The target is the small ribosomal subunit protein uS8m from leotiomyceta, possibly just one domain of it, and the binder is a 69-residue minibinder.

Target sequence: MSLVHLANTCSHLQNASRARLGLTSIPDTKFHLGLMLALQNGGFISTVVRGGPEPPPPHKLLSHPSSSDPSHPIEPVTRHNISSRRLWLGLKYWESEPVLSRMSLVSKPTRRIWMDVSGLQKVVLGKTSGYVKGLTRTGECMYVSTDRGIMEARECVERKLGGMLICRVR

Starting binder: GMKPRKISLLPISMFKSEEEFVLYMKVLFEKMKSGEIEVSLKEVKKKIEEFEKEFGVRLKEIRELLKEQ

Structure prediction before any mutation:
Amino acid sequence: MSLVHLANTCSHLQNASRARLGLTSIPDTKFHLGLMLALQNGGFISTVVRGGPEPPPPHKLLSHPSSSDPSHPIEPVTRHNISSRRLWLGLKYWESEPVLSRMSLVSKPTRRIWMDVSGLQKVVLGKTSGYVKGLTRTGECMYVSTDRGIMEARECVERKLGGMLICRVR
Amino acid sequence: GMKPRKISLLPISMFKSEEEFVLYMKVLFEKMKSGEIEVSLKEVKKKIEEFEKEFGVRLKEIRELLKEQ
Repeated sequence: MSLVHLANTCSHLQNASRARLGLTSIPDTKFHLGLMLALQNGGFISTVVRGGPEPPPPHKLLSHPSSSDPSHPIEPVTRHNISSRRLWLGLKYWESEPVLSRMSLVSKPTRRIWMDVSGLQKVVLGKTSGYVKGLTRTGECMYVSTDRGIMEARECVERKLGGMLICRVR
Repeated sequence: GMKPRKISLLPISMFKSEEEFVLYMKVLFEKMKSGEIEVSLKEVKKKIEEFEKEFGVRLKEIRELLKEQ
């Protein structure tokens, strides 16, 4: 897992949203897929689809990347196409403003921040835990990498899981 | 979960032809019926109207499918 790749992705998504793009792509990695599915579940992006270097046809953008759909087969990952594989992301807008407006790392390559359930509970309630400011803005979410996958901090508290803080989004 | 995914529809500039838009809308309605996707019917109607205006067409089949929703 490379936080440098995530830093590039955060910048890319912010730039794409500010440019009002409907569709954009990032490299297809396991970490990116997990994070983008969590963002989709949180309502920040509309679609996540695996594909090649070219945008998929519009009707294929309605598929779930994790589903087995025999009428719309996904190209297998091979040694020849692994570097060209992309996740295609549908961006959302509300009243002409991006739903995903800011995305910033919490953990950095030189400093990974781990938090247990009690710390995450403080963050969810808007309180500072350690050096991490709480979630004080309406609609702001924190994404956490746990043993059970990537999920939002409120879900972590509900499931009693801690993990590495990935990013804040709003 | 089995919750439907809430989505926003693609901008009409993403469609190269009427055939491409019709296919997109048919797949959308299939996934709305199956419960995979949730989208506002108002947004769907608006998108159809936007496409018809931009491309100078009337999407009779798609409008009939919309009434079935």

Every structure and outcome here is computed rather than measured, with each effect judged at the predicted interface.

The binder's Lys31, in its first helix, rests against the target's Leu62. Does K31H weaken binding? No, predicted binding looks about the same. Histidine still leans on Leu62, so its ring can apparently stand in for the lysine's hydrocarbon stem. The starting design remains the current lead.

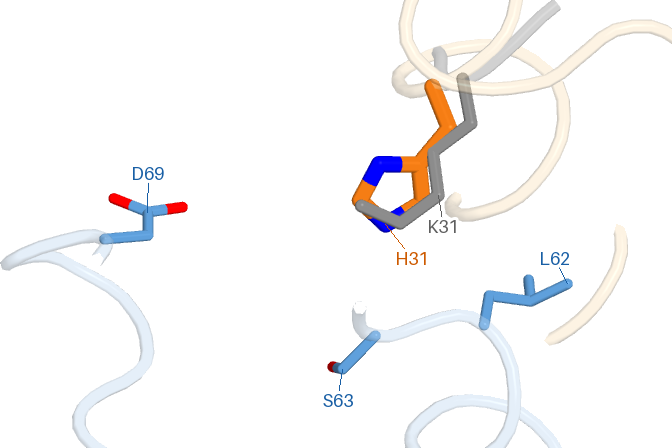
K31H beside the target's Leu62, Ser63 and Asp69, with the old side chain in gray, the new one in orange and target residues in blue. In every panel, a dashed line is a polar contact in that particular model; the discussion ignores those that don't recur across predictions.

The binder's loop residue Arg5 touches the target's Gln40 and His64 and hydrogen-bonds to the Leu62 backbone, while its helical Glu20 lies against the target's Pro58. Would R5K with E20S make binding worse or better? Worse, by prediction, and the binder has no reliable placement. Lysine offers fewer hydrogen-bond donors than arginine, and serine has less surface to cover a proline, so either could be responsible.

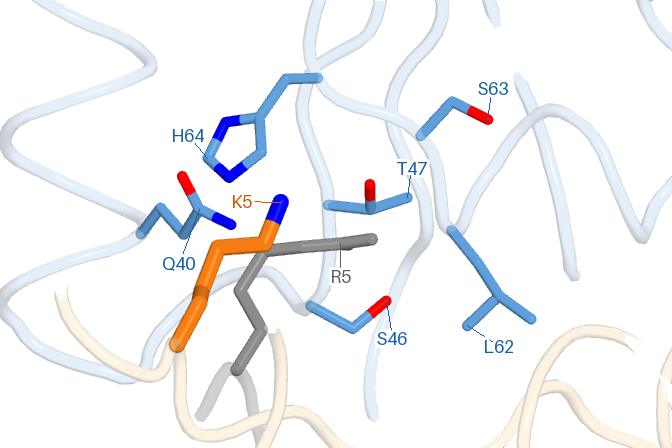
R5K with the target's Gln40, Ser46, Thr47, Leu62, Ser63 and His64.

Consider V27P, at a helical binder residue that meets the target's His59 and Leu62. Does it raise, lower or preserve binding? It lowers predicted binding, leaving the docking uncertain. Proline cannot donate a backbone hydrogen bond and probably distorts the helix where it faces the target.

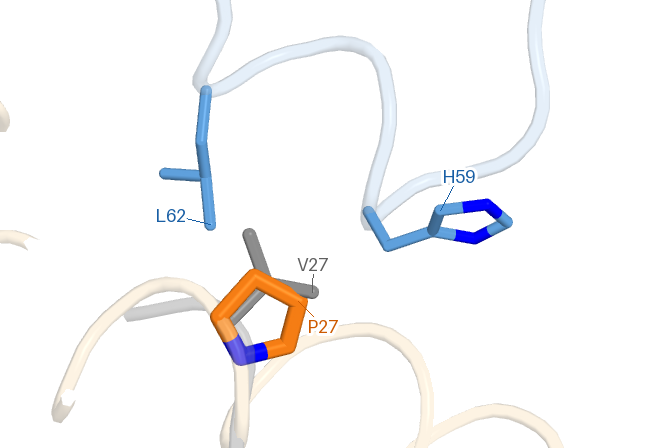
V27P laid onto the earlier design's pose, with the target's His59 and Leu62.

The binder's Tyr24, also in the helix, spans the target's Pro58 and Leu62, next to Glu20 on Pro58. Where does a design with E20K and Y24W land relative to the current lead? Below it, with no dependable binding arrangement predicted. The larger tryptophan may not fit, or the charge reversal may be unwelcome; the pair cannot tell us which.

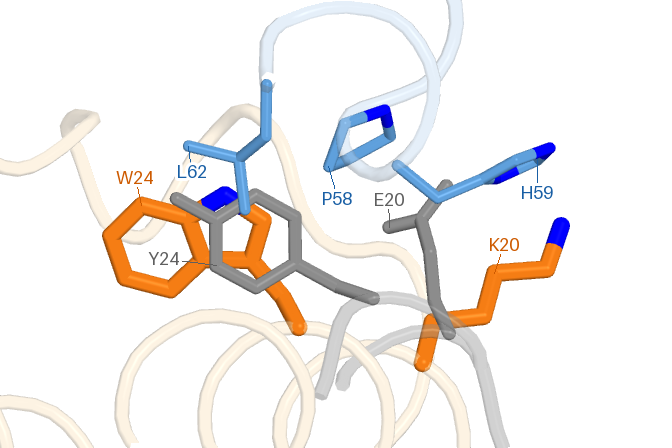
Y24W and E20K with the target's Pro58, His59 and Leu62.

The binder's loop residue Pro11 makes no lasting contact with the target, whereas Tyr24 covers Pro58 and Leu62. Does binding survive P11M and Y24K intact? No, it is predicted to weaken, and the binder's position becomes unclear. Trading an aromatic ring for a charged chain on a nonpolar patch is a plausible cause, though the loop change may contribute.

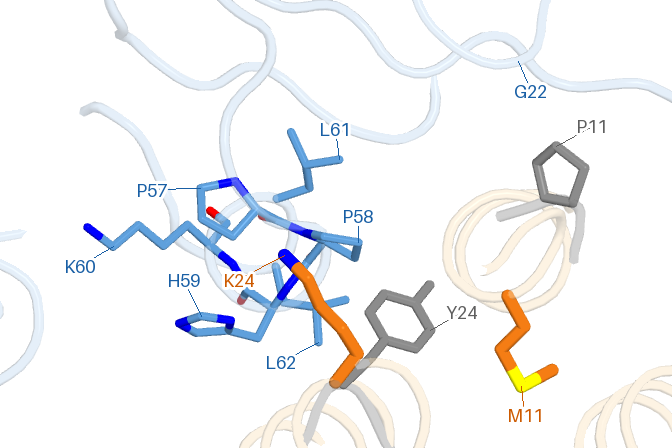
Y24K and P11M laid onto the earlier design's pose, with the target's Gly22 and Pro57 through Leu62.

Take the binder's Pro11 again, free of steady contacts, along with Glu20, which lies on the target's Pro58. Does P11N with E20V weaken binding? No, it greatly strengthens predicted binding, and this design becomes the current lead. Asn11 settles against the target's Tyr93, and Val20 keeps the contact with Pro58.

The surrounding loop changes its grip too. The binder's Lys6 backbone now hydrogen-bonds to the target's Gln40, its Ser8 pairs backbone to backbone with the target's Ser46, and its Met14 reaches the target's Gly22. Arg5 gives up its bond to the Leu62 backbone. Valine likely suits the nonpolar proline ring better than glutamate, and removing Pro11 may free the loop to lie along the target's strand, but neither change can be credited alone.

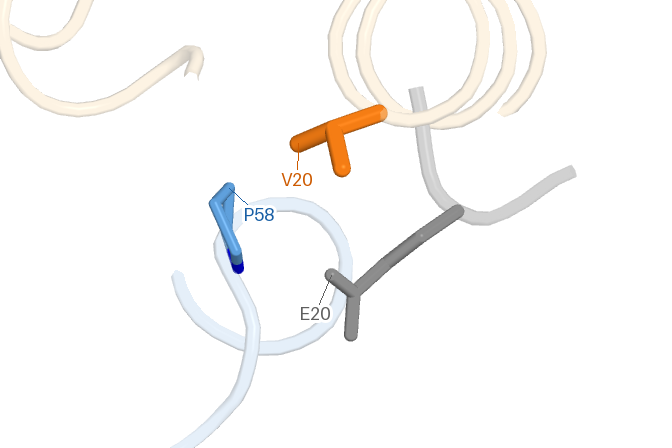
E20V with the target's Pro58.

The binder's loop residue Leu9 only grazes the target's Ser46. Would L9S make binding worse or better? Much worse, by prediction, with no trustworthy pose. So slight a contact hardly explains this; the leucine may instead support the binder's own structure.

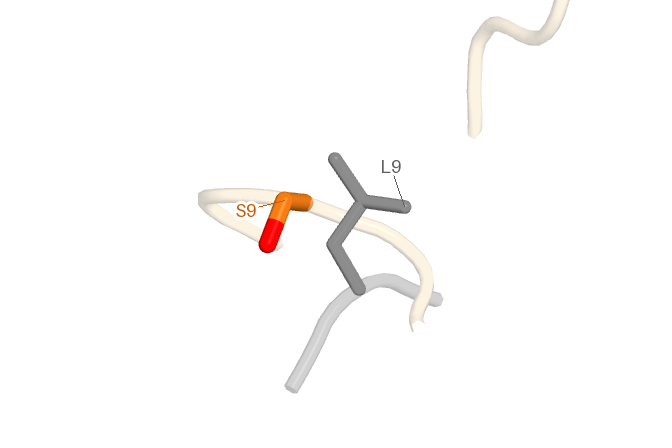
L9S, with no target residue near enough to be drawn.

Consider L9I, a milder change to the same binder leucine at the edge of the target's Ser46. Does it raise, lower or preserve binding? It sharply lowers predicted binding, although isoleucine brushes Ser46 just as leucine does. The contacts offer no explanation. Taken with the serine result, this suggests that the loop needs leucine's particular shape, since isoleucine is similarly hydrophobic but branches closer to the backbone.

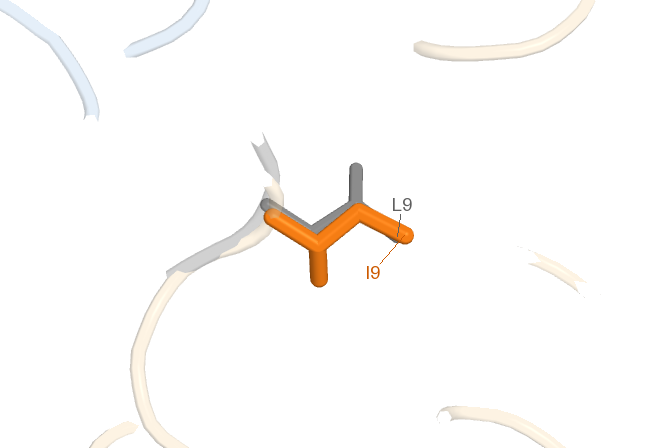
L9I, with no target residue close enough to show.

Return to the binder's Val27, against the target's His59 and Leu62. Where does V27T land relative to the current lead? About on par in predicted binding, so the lead keeps valine. Threonine holds both contacts, probably because it has nearly the same size and branching, and its hydroxyl seems tolerated.

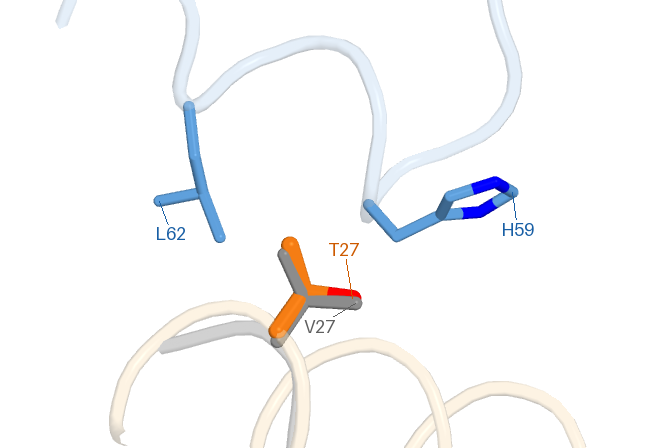
V27T with the target's His59 and Leu62.

In the current lead, the binder's loop residue Ile37 just skims the target's Leu62. Does binding survive I37F intact? No, it weakens greatly in the prediction. Phenylalanine makes fuller contact with Leu62, but the binder's Lys6 and Ser8 lose their backbone hydrogen bonds to the target's Gln40 and Ser46. The bulky ring may shift the binder, gaining one contact at the expense of the loop's grip.

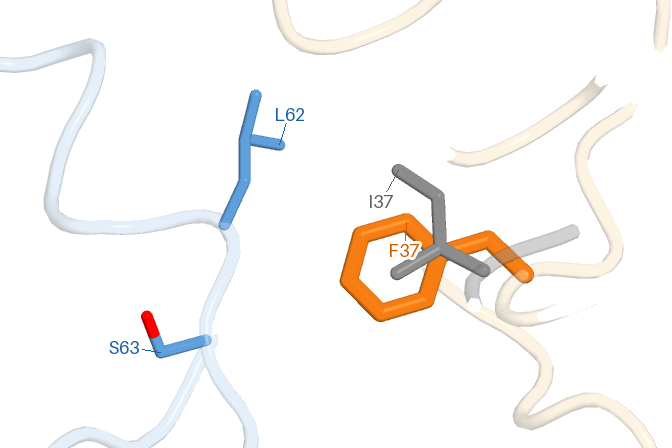
I37F with the target's Leu62 and Ser63.

The binder's Lys31 still rests on the target's Leu62. Does K31T weaken binding? Yes, the prediction says it does. Threonine leaves Leu62 and hydrogen-bonds to the target's His72, and the binder's Glu36 gains a bond to the target's Ser67, but Asn11 comes away from the target's Tyr93. The shorter side chain probably cannot cover Leu62, and the new polar contacts do not seem to compensate.

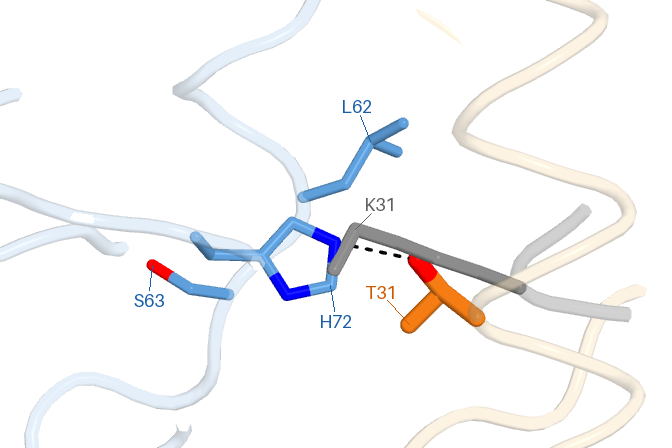
K31T with the target's Leu62, Ser63 and His72.

Would K31M, at that same binder lysine on the target's Leu62, make binding worse or better? Far worse, as modelled. Methionine keeps the Leu62 contact, yet the binder's Lys6 loses its backbone bond to the target's Gln40. The local contacts do not explain so large a drop. Since histidine was tolerated in the starting design, this position may need both reach and a polar end, with threonine lacking the first and methionine the second.

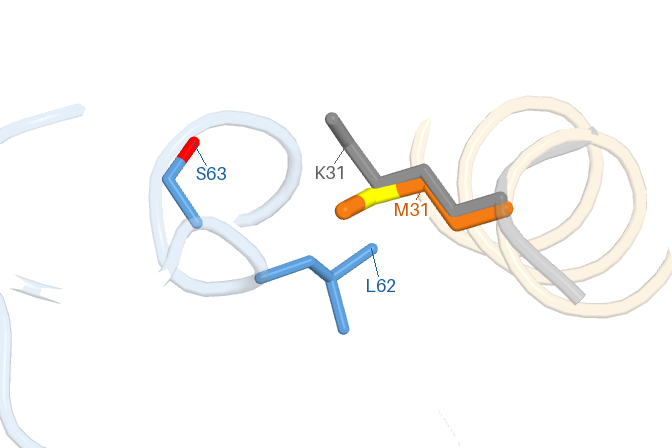
K31M with the target's Leu62 and Ser63.

Consider Y24E on its own, replacing the binder tyrosine that lies across the target's Pro58 and Leu62. Does it raise, lower or preserve binding? It lowers predicted binding severely, and no convincing complex emerges. A carboxylate is costly to bury against nonpolar side chains. Tyrosine's ring probably fits this patch well, which is consistent with the earlier paired changes that put tryptophan or lysine here.

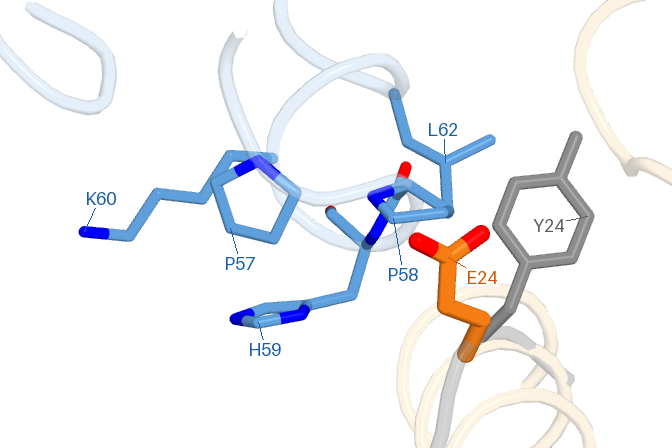
Y24E laid onto the earlier design's pose, with the target's Pro57, Pro58, His59, Lys60 and Leu62.

The binder's loop residue Ser13 makes only glancing contact with the target's Gly22. Where does S13N land relative to the current lead? Above it in predicted binding, so it is carried forward as the new lead. Asn13 hydrogen-bonds to the backbone of the target's Arg20, and the binder's Ile37 now sits properly against the target's Leu62. The longer amide side chain likely reaches a backbone group that serine cannot.

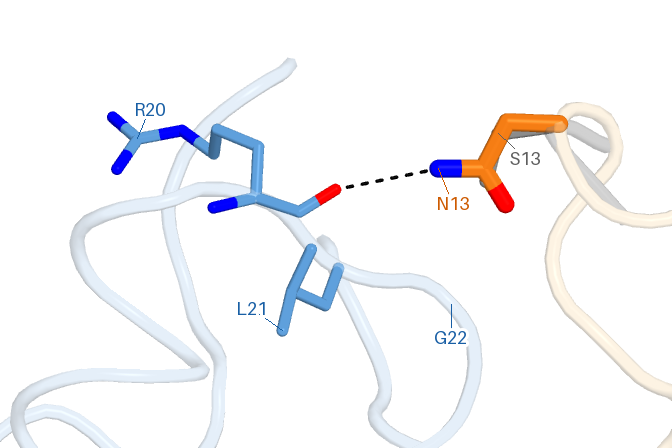
S13N with the target's Arg20, Leu21 and Gly22.

The binder's Val27 continues to touch the target's His59 and Leu62. Does binding survive V27I intact? No, it is predicted to fall steeply. Isoleucine retains both contacts, but the binder's Ile37 loses its hold on Leu62. One extra carbon may be enough to crowd the side chains around that leucine. With threonine tolerated, size appears to matter more here than hydrophobicity.

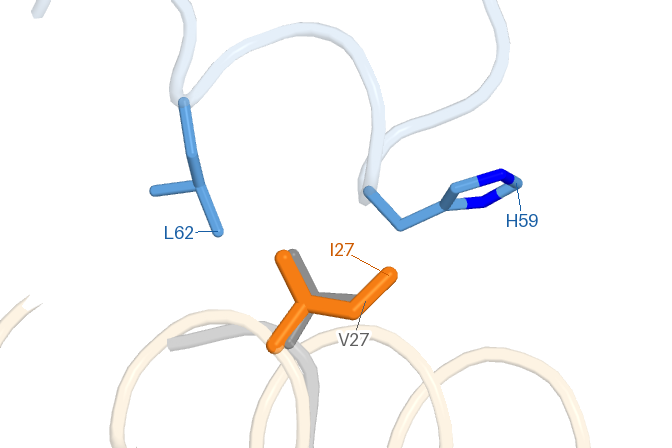
V27I with the target's His59 and Leu62.

The binder's Asn13 bonds to the target's Arg20 backbone, and its loop neighbor Met14 lies against the target's Gly22 and Leu23. Does N13G with M14F weaken binding? Yes, heavily in the prediction, and the binder finds no well-defined position. Glycine removes the hydrogen-bonding side chain and loosens the loop, while phenylalanine may be too rigid for methionine's place. Their effects cannot be separated.

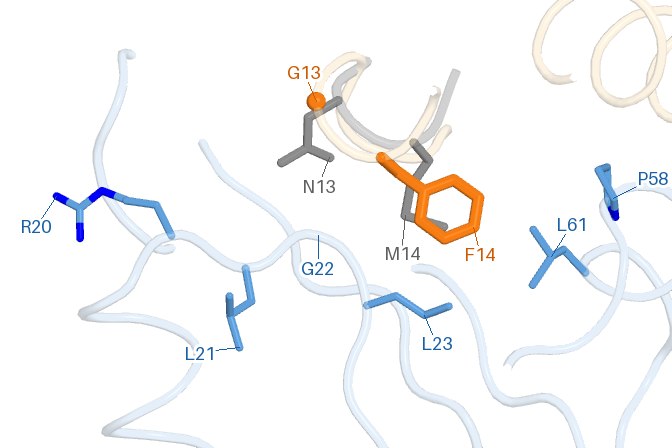
M14F and N13G with the target's Arg20 through Leu23, Pro58 and Leu61.

The binder's loop residue Ile7 lightly touches the target's Gln40, Ser46, Thr47 and Leu62. Would I7A make binding worse or better? Much worse, by prediction. Alanine has no steady target contact, and the hydrogen bonds from the binder's Lys6, Ser8 and Asn13 disappear. Its Arg5 and Asn11 gain bonds to the backbones of the target's Leu62 and Leu91, apparently without making up the loss. Isoleucine probably acts as a wedge that holds the loop in register.

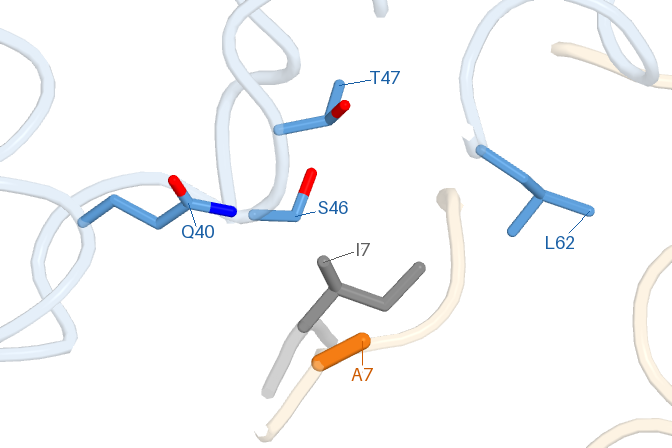
I7A with the target's Gln40, Ser46, Thr47 and Leu62.

The best design overall carries P11N, S13N and E20V. It has a confidently modelled interface and is predicted to bind far better than the starting design.

Final binder: GMKPRKISLLNINMFKSEEVFVLYMKVLFEKMKSGEIEVSLKEVKKKIEEFEKEFGVRLKEIRELLKEQ

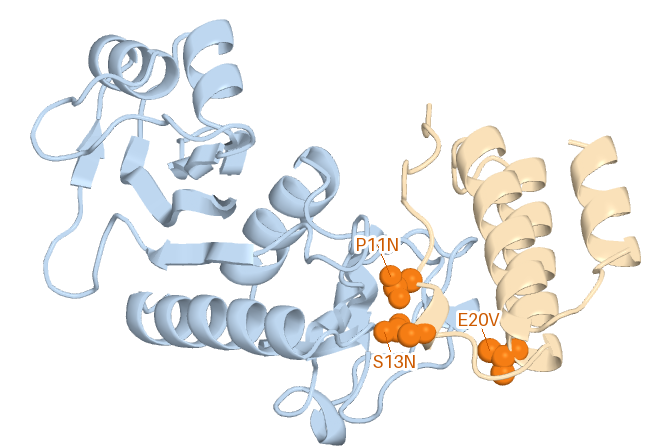
The whole final complex, with the target in pale blue, the binder in pale orange and the side chains that differ from the start as orange spheres.

Against this target, the predictions favor close-fitting, largely nonpolar cover over its Pro58, His59, Leu61 and Leu62. The binder's Leu10, Phe15, Val20 and Tyr24 gather on Pro58, with Leu10 also reaching Leu61. Its Leu23 and Val27 meet His59, and its Tyr24, Val27, Leu28, Lys31 and Ile37 surround Leu62. The preferred side chains are tyrosine at 24, something valine-sized at 27, lysine or perhaps histidine at 31, and isoleucine over phenylalanine at 37.

The predictions also favor a binder loop that follows the target's strand and nearby loops. In the final model, the binder's Arg5 hydrogen-bonds to the target's Thr47 and the backbones of Val48 and Ser63, while the backbones of its Lys6 and Ser8 bond to Gln40 and Ser46. Its Asn11 rests on Tyr93, its Asn13 bonds to the Arg20 backbone, and its Met14 covers the target's Gly22 and Leu23. The binder's Ile7 and Leu9 are worth keeping despite their light contacts.

The changes to avoid are a charge at binder position 24, a proline at 27, extra bulk at 27 or 37, and anything that pulls the loop off the target's Gln40 and Ser46, even if it adds a contact elsewhere.